# Designing a minibinder against a DUF2203 family protein from Actinomycetota

Target sequence: MSLFSVPEARDELARLRPVLAEIVVLRADAAELAASLQDGGPPTDLGGLPEFKAAQARLDDLMSSVQATGAELKGFAPLLVDFPAELDGVPVLLCWLEGDEGLTWYHRADLGFAGRRPLP

Starting binder: MPLWRLLFLIMVAFAANPEFRESVRRIVEAARAGDEERYREEVRRLVDAFPQFRELREIDEQARQDVVRMMEHLLEQ

All structures and binding effects described here are computed, and none has been measured.

## Candidate 1

Problem: The starting binder is the first reference. Its Phe8 contacts target Ala30, Phe52, Gln56, Leu59 and Phe76, and its Val12 contacts target Ala34 and Phe52. What does Phe8Tyr + Val12Lys do?

Solution: Predicted binding is sharply reduced, and no reliable bound arrangement emerges. Burying a hydroxyl and a charge in this mostly nonpolar patch is probably costly, though either replacement could be responsible.

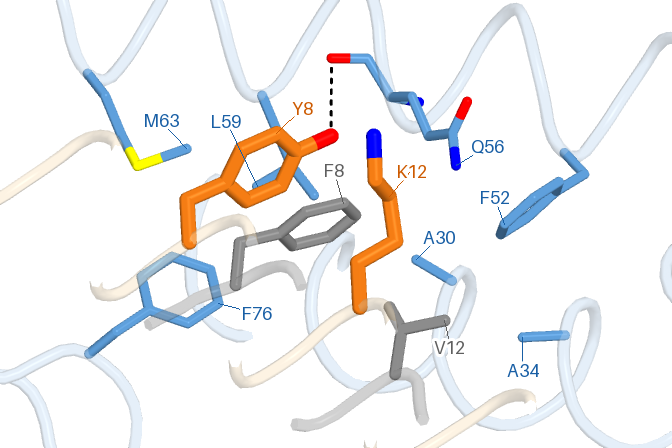
Phe8Tyr + Val12Lys, with old side chains gray, new ones orange, and target residues including Phe52 and Phe76 blue. Each close-up shows one of several predicted models, with close polar atoms joined by dashes; the text counts only contacts that most of the models share.

## Candidate 2

Problem: Binder Trp4 lies against target Asp60, Met63 and Leu73. How does Trp4Val fare?

Solution: It is predicted to be severely damaging, leaving the binder's placement uncertain. Valine is hydrophobic but probably too small to cover the surface that the indole ring spans.

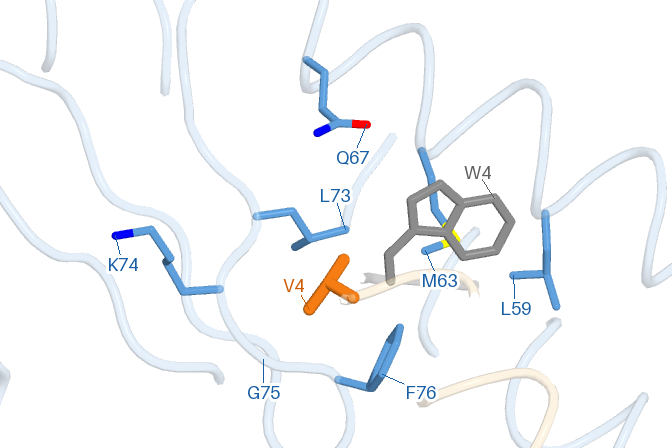
Trp4Val beside target Met63, Gln67 and Leu73.

## Candidate 3

Problem: Binder Leu7 touches target Gly75 and Phe76, while binder Met11 touches target Arg27, Ala31 and Phe76. What follows from Leu7Ser + Met11Ser?

Solution: The pair is predicted to be strongly deleterious and yields no dependable complex. Two small polar side chains likely strip away the nonpolar cover around target Phe76.

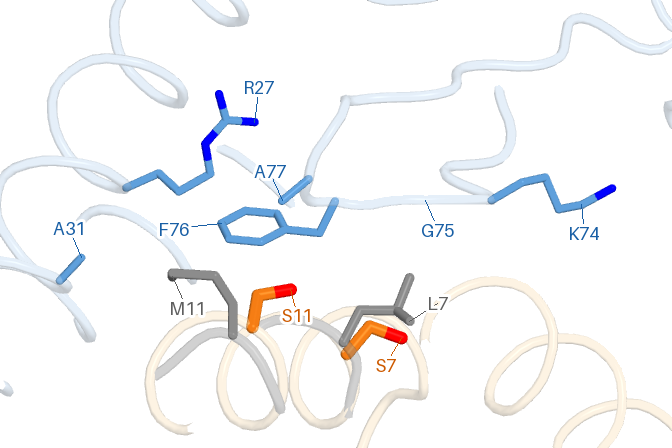
Leu7Ser + Met11Ser near target Arg27, Ala31 and Phe76.

## Candidate 4

Problem: Binder Ala15 rests on target Ala31. What is the effect of Ala15Leu?

Solution: Predicted binding is improved, and this candidate becomes the reference. Leucine meets the same target alanine, so the gain plausibly comes from burying more nonpolar surface at an existing contact.

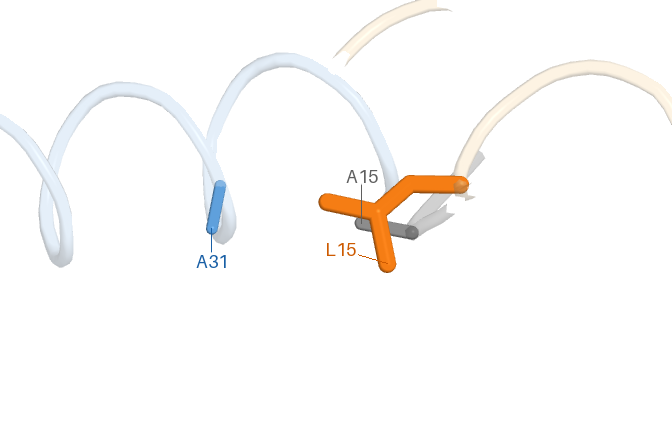
Ala15Leu beside target Ala31.

## Candidate 5

Problem: Leu7, in binder helix 1, contacts target Gly75 and Phe76. Met70, in binder helix 5, contacts target Phe76 and Ala77. How does Leu7Tyr + Met70Phe compare with the reference?

Solution: Predicted binding is greatly reduced. Both rings keep the old partners, and the tyrosine adds a hydrogen bond to the target Lys74 backbone. However, binder Phe8 and Met11 lose target Phe76, and Met11 also loses target Arg27. The added bulk may push helix 1 out of position.

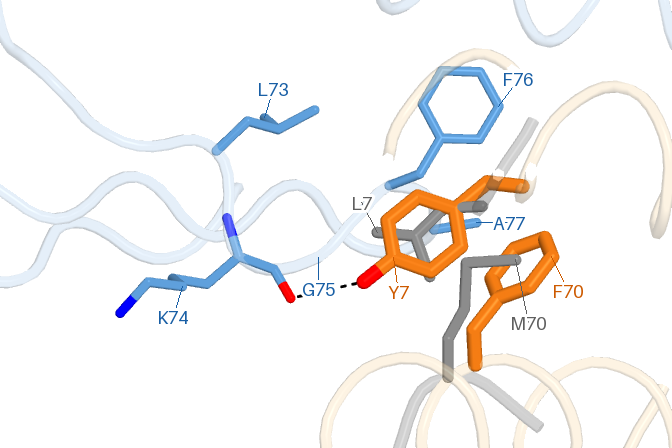
Leu7Tyr + Met70Phe around target Lys74, Phe76 and Ala77.

## Candidate 6

Problem: Binder Leu7 and Phe8 share target Phe76, with Phe8 also reaching the target's helices. What happens with Leu7Ala + Phe8Trp?

Solution: The combination is predicted to be highly damaging, and the binder cannot be placed reliably. Alanine may leave a gap, or tryptophan may overfill the phenylalanine site; this pair cannot separate the two.

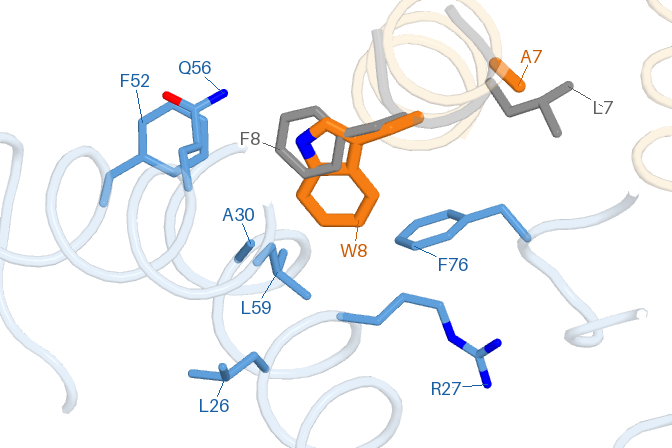
Leu7Ala + Phe8Trp among target Ala30, Phe52, Leu59 and Phe76.

## Candidate 7

Problem: Binder Arg69, in helix 5, hydrogen-bonds to the target Lys74 backbone and leans on target Phe113. What does Arg69Glu do?

Solution: This replacement is predicted to be deleterious. Glutamate only grazes the phenylalanine and cannot donate the hydrogen bond, which probably explains the loss.

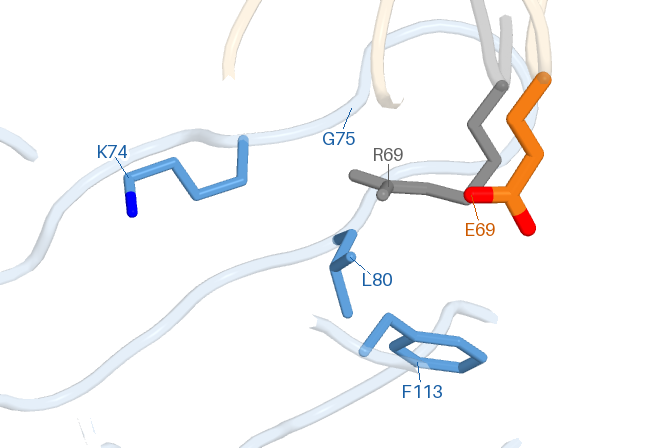
Arg69Glu near target Lys74 and Phe113.

## Candidate 8

Problem: Binder Arg69 engages target Lys74 and Phe113, and binder His73 touches target Pro78. How does Arg69Trp + His73Ile fare?

Solution: Predicted binding is steeply reduced. Tryptophan contacts target Pro78, Leu80 and Phe113, and isoleucine keeps the proline contact, but the backbone hydrogen bond disappears. Extra nonpolar contact may be a poor substitute for it, although removing histidine could also matter.

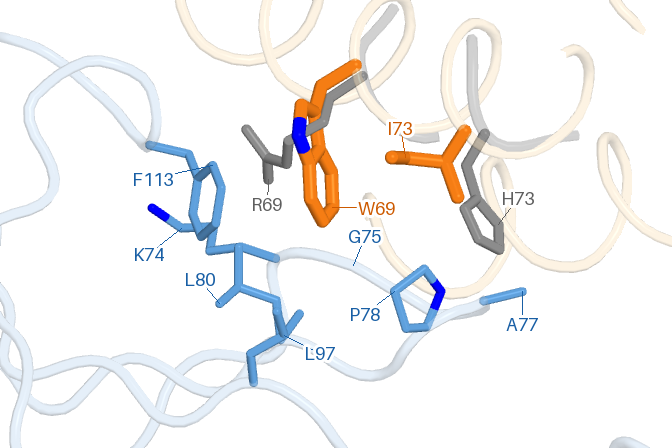
Arg69Trp + His73Ile with target Pro78, Leu80 and Phe113.

## Candidate 9

Problem: Binder Leu9 lightly brushes target Gln56. What is expected of Leu9Phe?

Solution: It is predicted to be neutral, and the reference stays. Phenylalanine makes the same marginal contact, suggesting that this position lies outside the interface core.

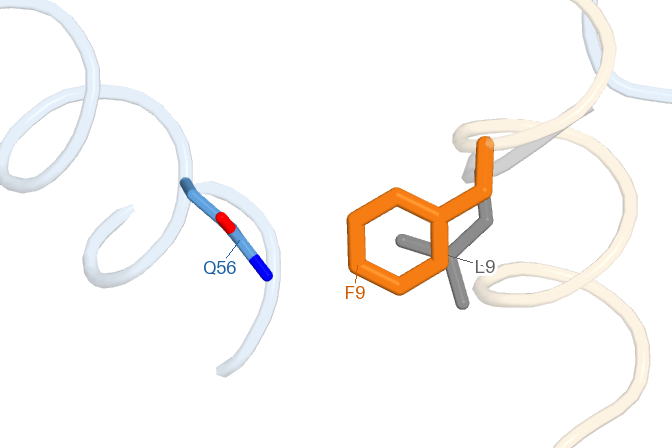
Leu9Phe beside target Gln56.

## Candidate 10

Problem: Binder Asp66, in helix 5, sits against target Lys74. What follows from Asp66Thr?

Solution: Predicted binding is reduced. Threonine keeps the contact and adds a hydrogen bond to the lysine's backbone, but binder Leu3 loses its contact with that lysine. This loss, or removing a negative charge near a positive one, may outweigh the new bond.

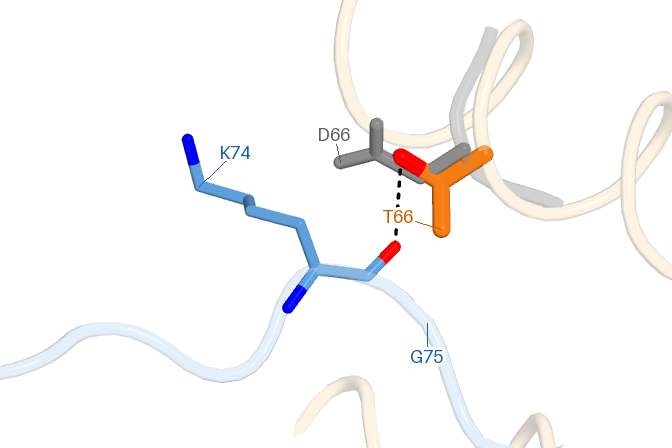
Asp66Thr next to target Lys74 and Gly75.

## Candidate 11

Problem: In the reference, binder Ala16 just reaches target Gln38. What does Ala16Phe do?

Solution: The replacement is predicted to be damaging. The ring contacts target Ala34, Ala35 and Gln38, but farther back along helix 1, binder Leu3 loses target Lys74 and binder Trp4 loses target Leu73. A rigid ring here may tilt the helix.

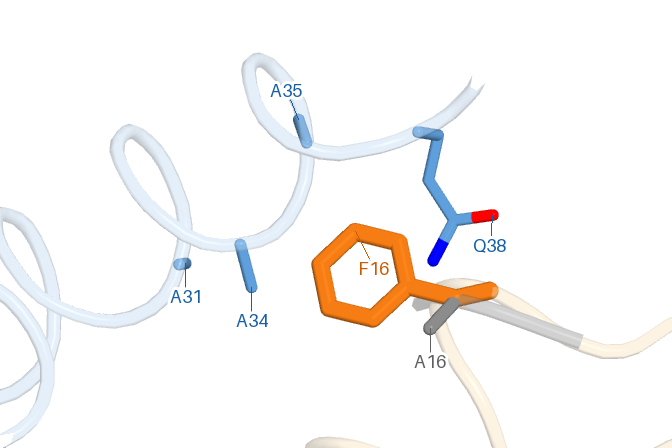
Ala16Phe facing target Ala34, Ala35 and Gln38.

## Candidate 12

Problem: Binder Leu7 contacts target Gly75 and Phe76, and binder Met11 contacts target Arg27 and Phe76. How does Leu7Trp + Met11Trp compare?

Solution: Together they are predicted to be strongly deleterious. Binder Trp7 meets target Lys74 and Gly75, and binder Trp11 meets target Arg27, Ala31 and Phe76. Meanwhile, binder Leu3 and Asp66 lose target Lys74, and binder Phe8 loses target Phe52. Crowding near the lysine is plausible, but this pair isolates neither replacement.

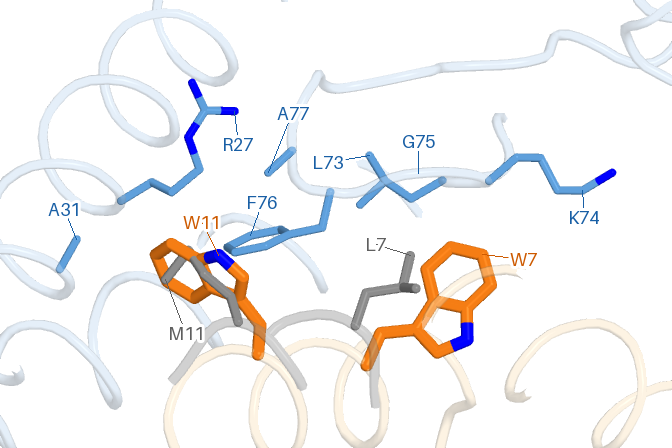
Leu7Trp + Met11Trp amid target Arg27, Lys74 and Phe76.

## Candidate 13

Problem: Binder Arg69 spans the distance to the target's Lys74 backbone and Phe113. What happens with Arg69Asn?

Solution: Predicted binding is reduced. Asparagine makes no lasting target contact. It can donate hydrogen bonds, but is probably too short to do so here.

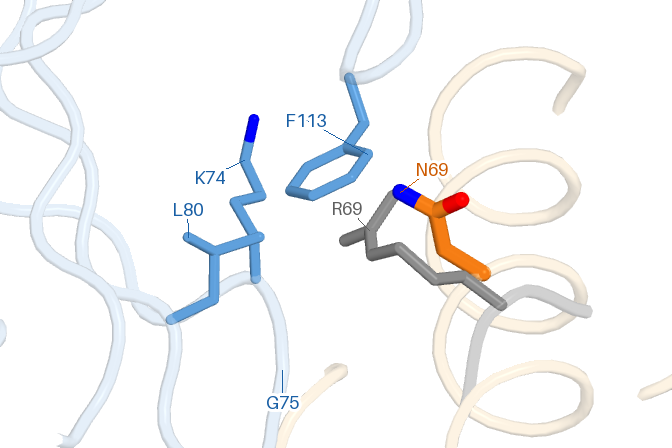
Arg69Asn with target Lys74 and Phe113.

## Candidate 14

Problem: Binder Leu9 skims target Gln56, and binder Leu15 rests on target Ala31. What is the effect of Leu9Ala + Leu15Asn?

Solution: This candidate is predicted to be deleterious. Alanine has no persistent partner, and asparagine scarcely reaches target Ala31. Lost nonpolar contact at position 15 seems the likelier cause, though the replacements are not tested separately.

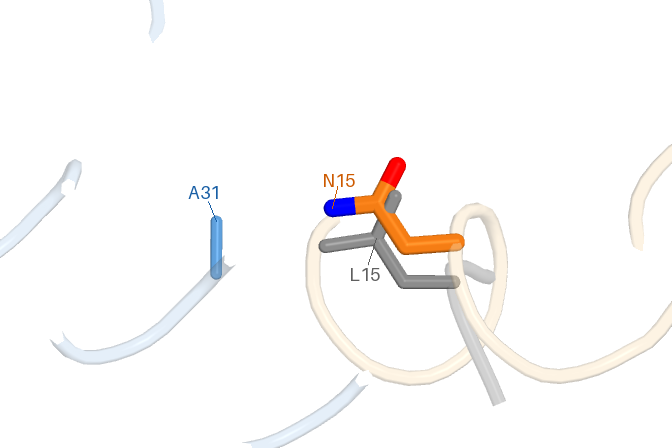
Leu15Asn beside target Ala31.

## Candidate 15

Problem: Binder Ala16 grazes target Gln38, and binder Met70 lies on target Phe76 and Ala77. How does Ala16Met + Met70Glu fare?

Solution: The pair is predicted to be beneficial, and both replacements enter the reference. The new methionine contacts target Ala34. Glutamate stays against target Phe76 and Ala77 and hydrogen-bonds to their backbone. Flexible nonpolar packing and a carboxylate accepting bonds from loop amides could each contribute.

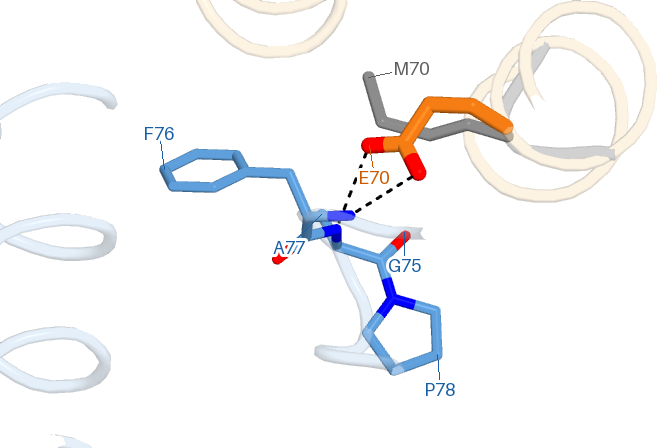
Met70Glu alongside target Phe76 and Ala77.

## Candidate 16

Problem: Binder Met11 now touches target Arg27, Ala31 and Phe76. What does Met11Trp do on its own?

Solution: It is predicted to be highly advantageous and gives the new reference. Tryptophan keeps those partners and adds target Ala30, which binder Phe8 gives up. Binder Trp4 gains target Ser64 and Gln67, while binder Leu7 shifts from target Gly75 and Phe76 to Lys74.

The indole probably fills the space between the target's helix and loop more completely. This points toward Leu7Trp, or the combined bulk, as the trouble in candidate 12, although the reference has since changed.

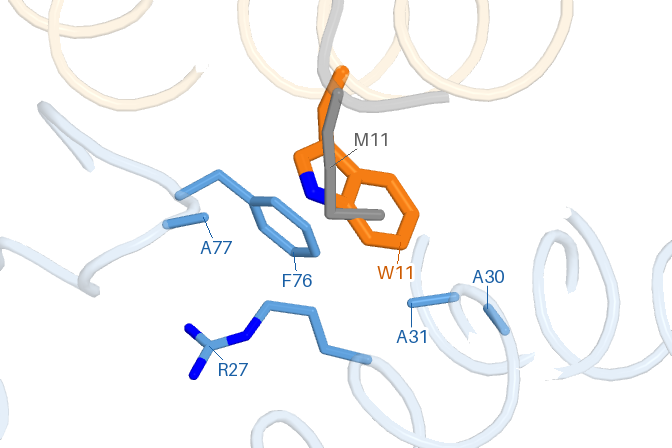
Met11Trp among target Arg27, Ala30, Ala31 and Phe76.

## Candidate 17

Problem: Binder Arg5 forms a salt bridge with target Asp60. What follows from Arg5Asn?

Solution: Predicted binding is reduced. Asparagine hardly touches the aspartate, and binder Met16 loses target Leu37. Removing the charge pair likely loosens helix 1.

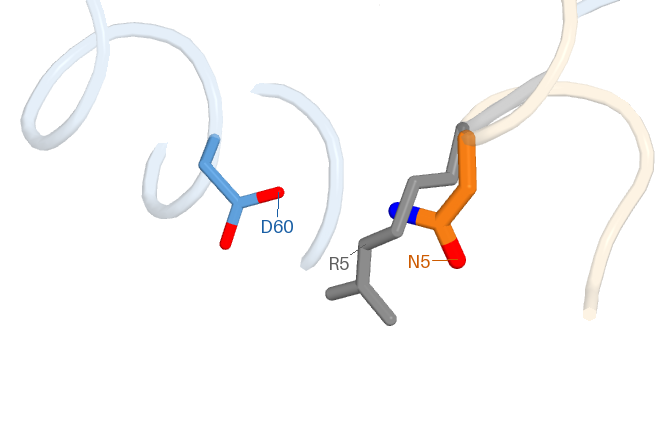
Arg5Asn opposite target Asp60.

## What this target wants from a binder

The best design is candidate 16, carrying Met11Trp + Ala15Leu + Ala16Met + Met70Glu. Its predicted binding is greatly improved over the start, and its interface is modelled with confidence.

Final binder: MPLWRLLFLIWVAFLMNPEFRESVRRIVEAARAGDEERYREEVRRLVDAFPQFRELREIDEQARQDVVREMEHLLEQ

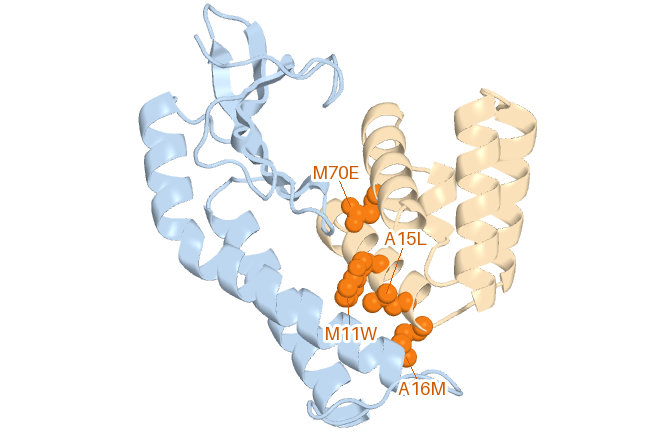
The final complex, with the target pale blue, the binder pale orange and side chains that differ from the start as orange spheres.

On binder helix 1, the predictions favor a nonpolar face with tryptophan at positions 4 and 11 and leucine at 15, flanked by Arg5 pairing with target Asp60. They also favor keeping binder Leu7, Phe8 and Val12, although these change only in pairs. Position 9 appears to matter little.

On binder helix 5, they favor charged side chains that engage the target from Lys74 to Ala77: aspartate at 66 beside the lysine, with arginine at 69 and glutamate at 70 bonding to the backbone. That glutamate and the methionine at 16 are supported only jointly.

The predictions argue against shrinking the nonpolar face or making it polar, placing aromatic rings at 7 or 16, and replacing Arg5 or Arg69. A new local contact can come at the cost of others elsewhere, so each replacement is best judged across the whole interface.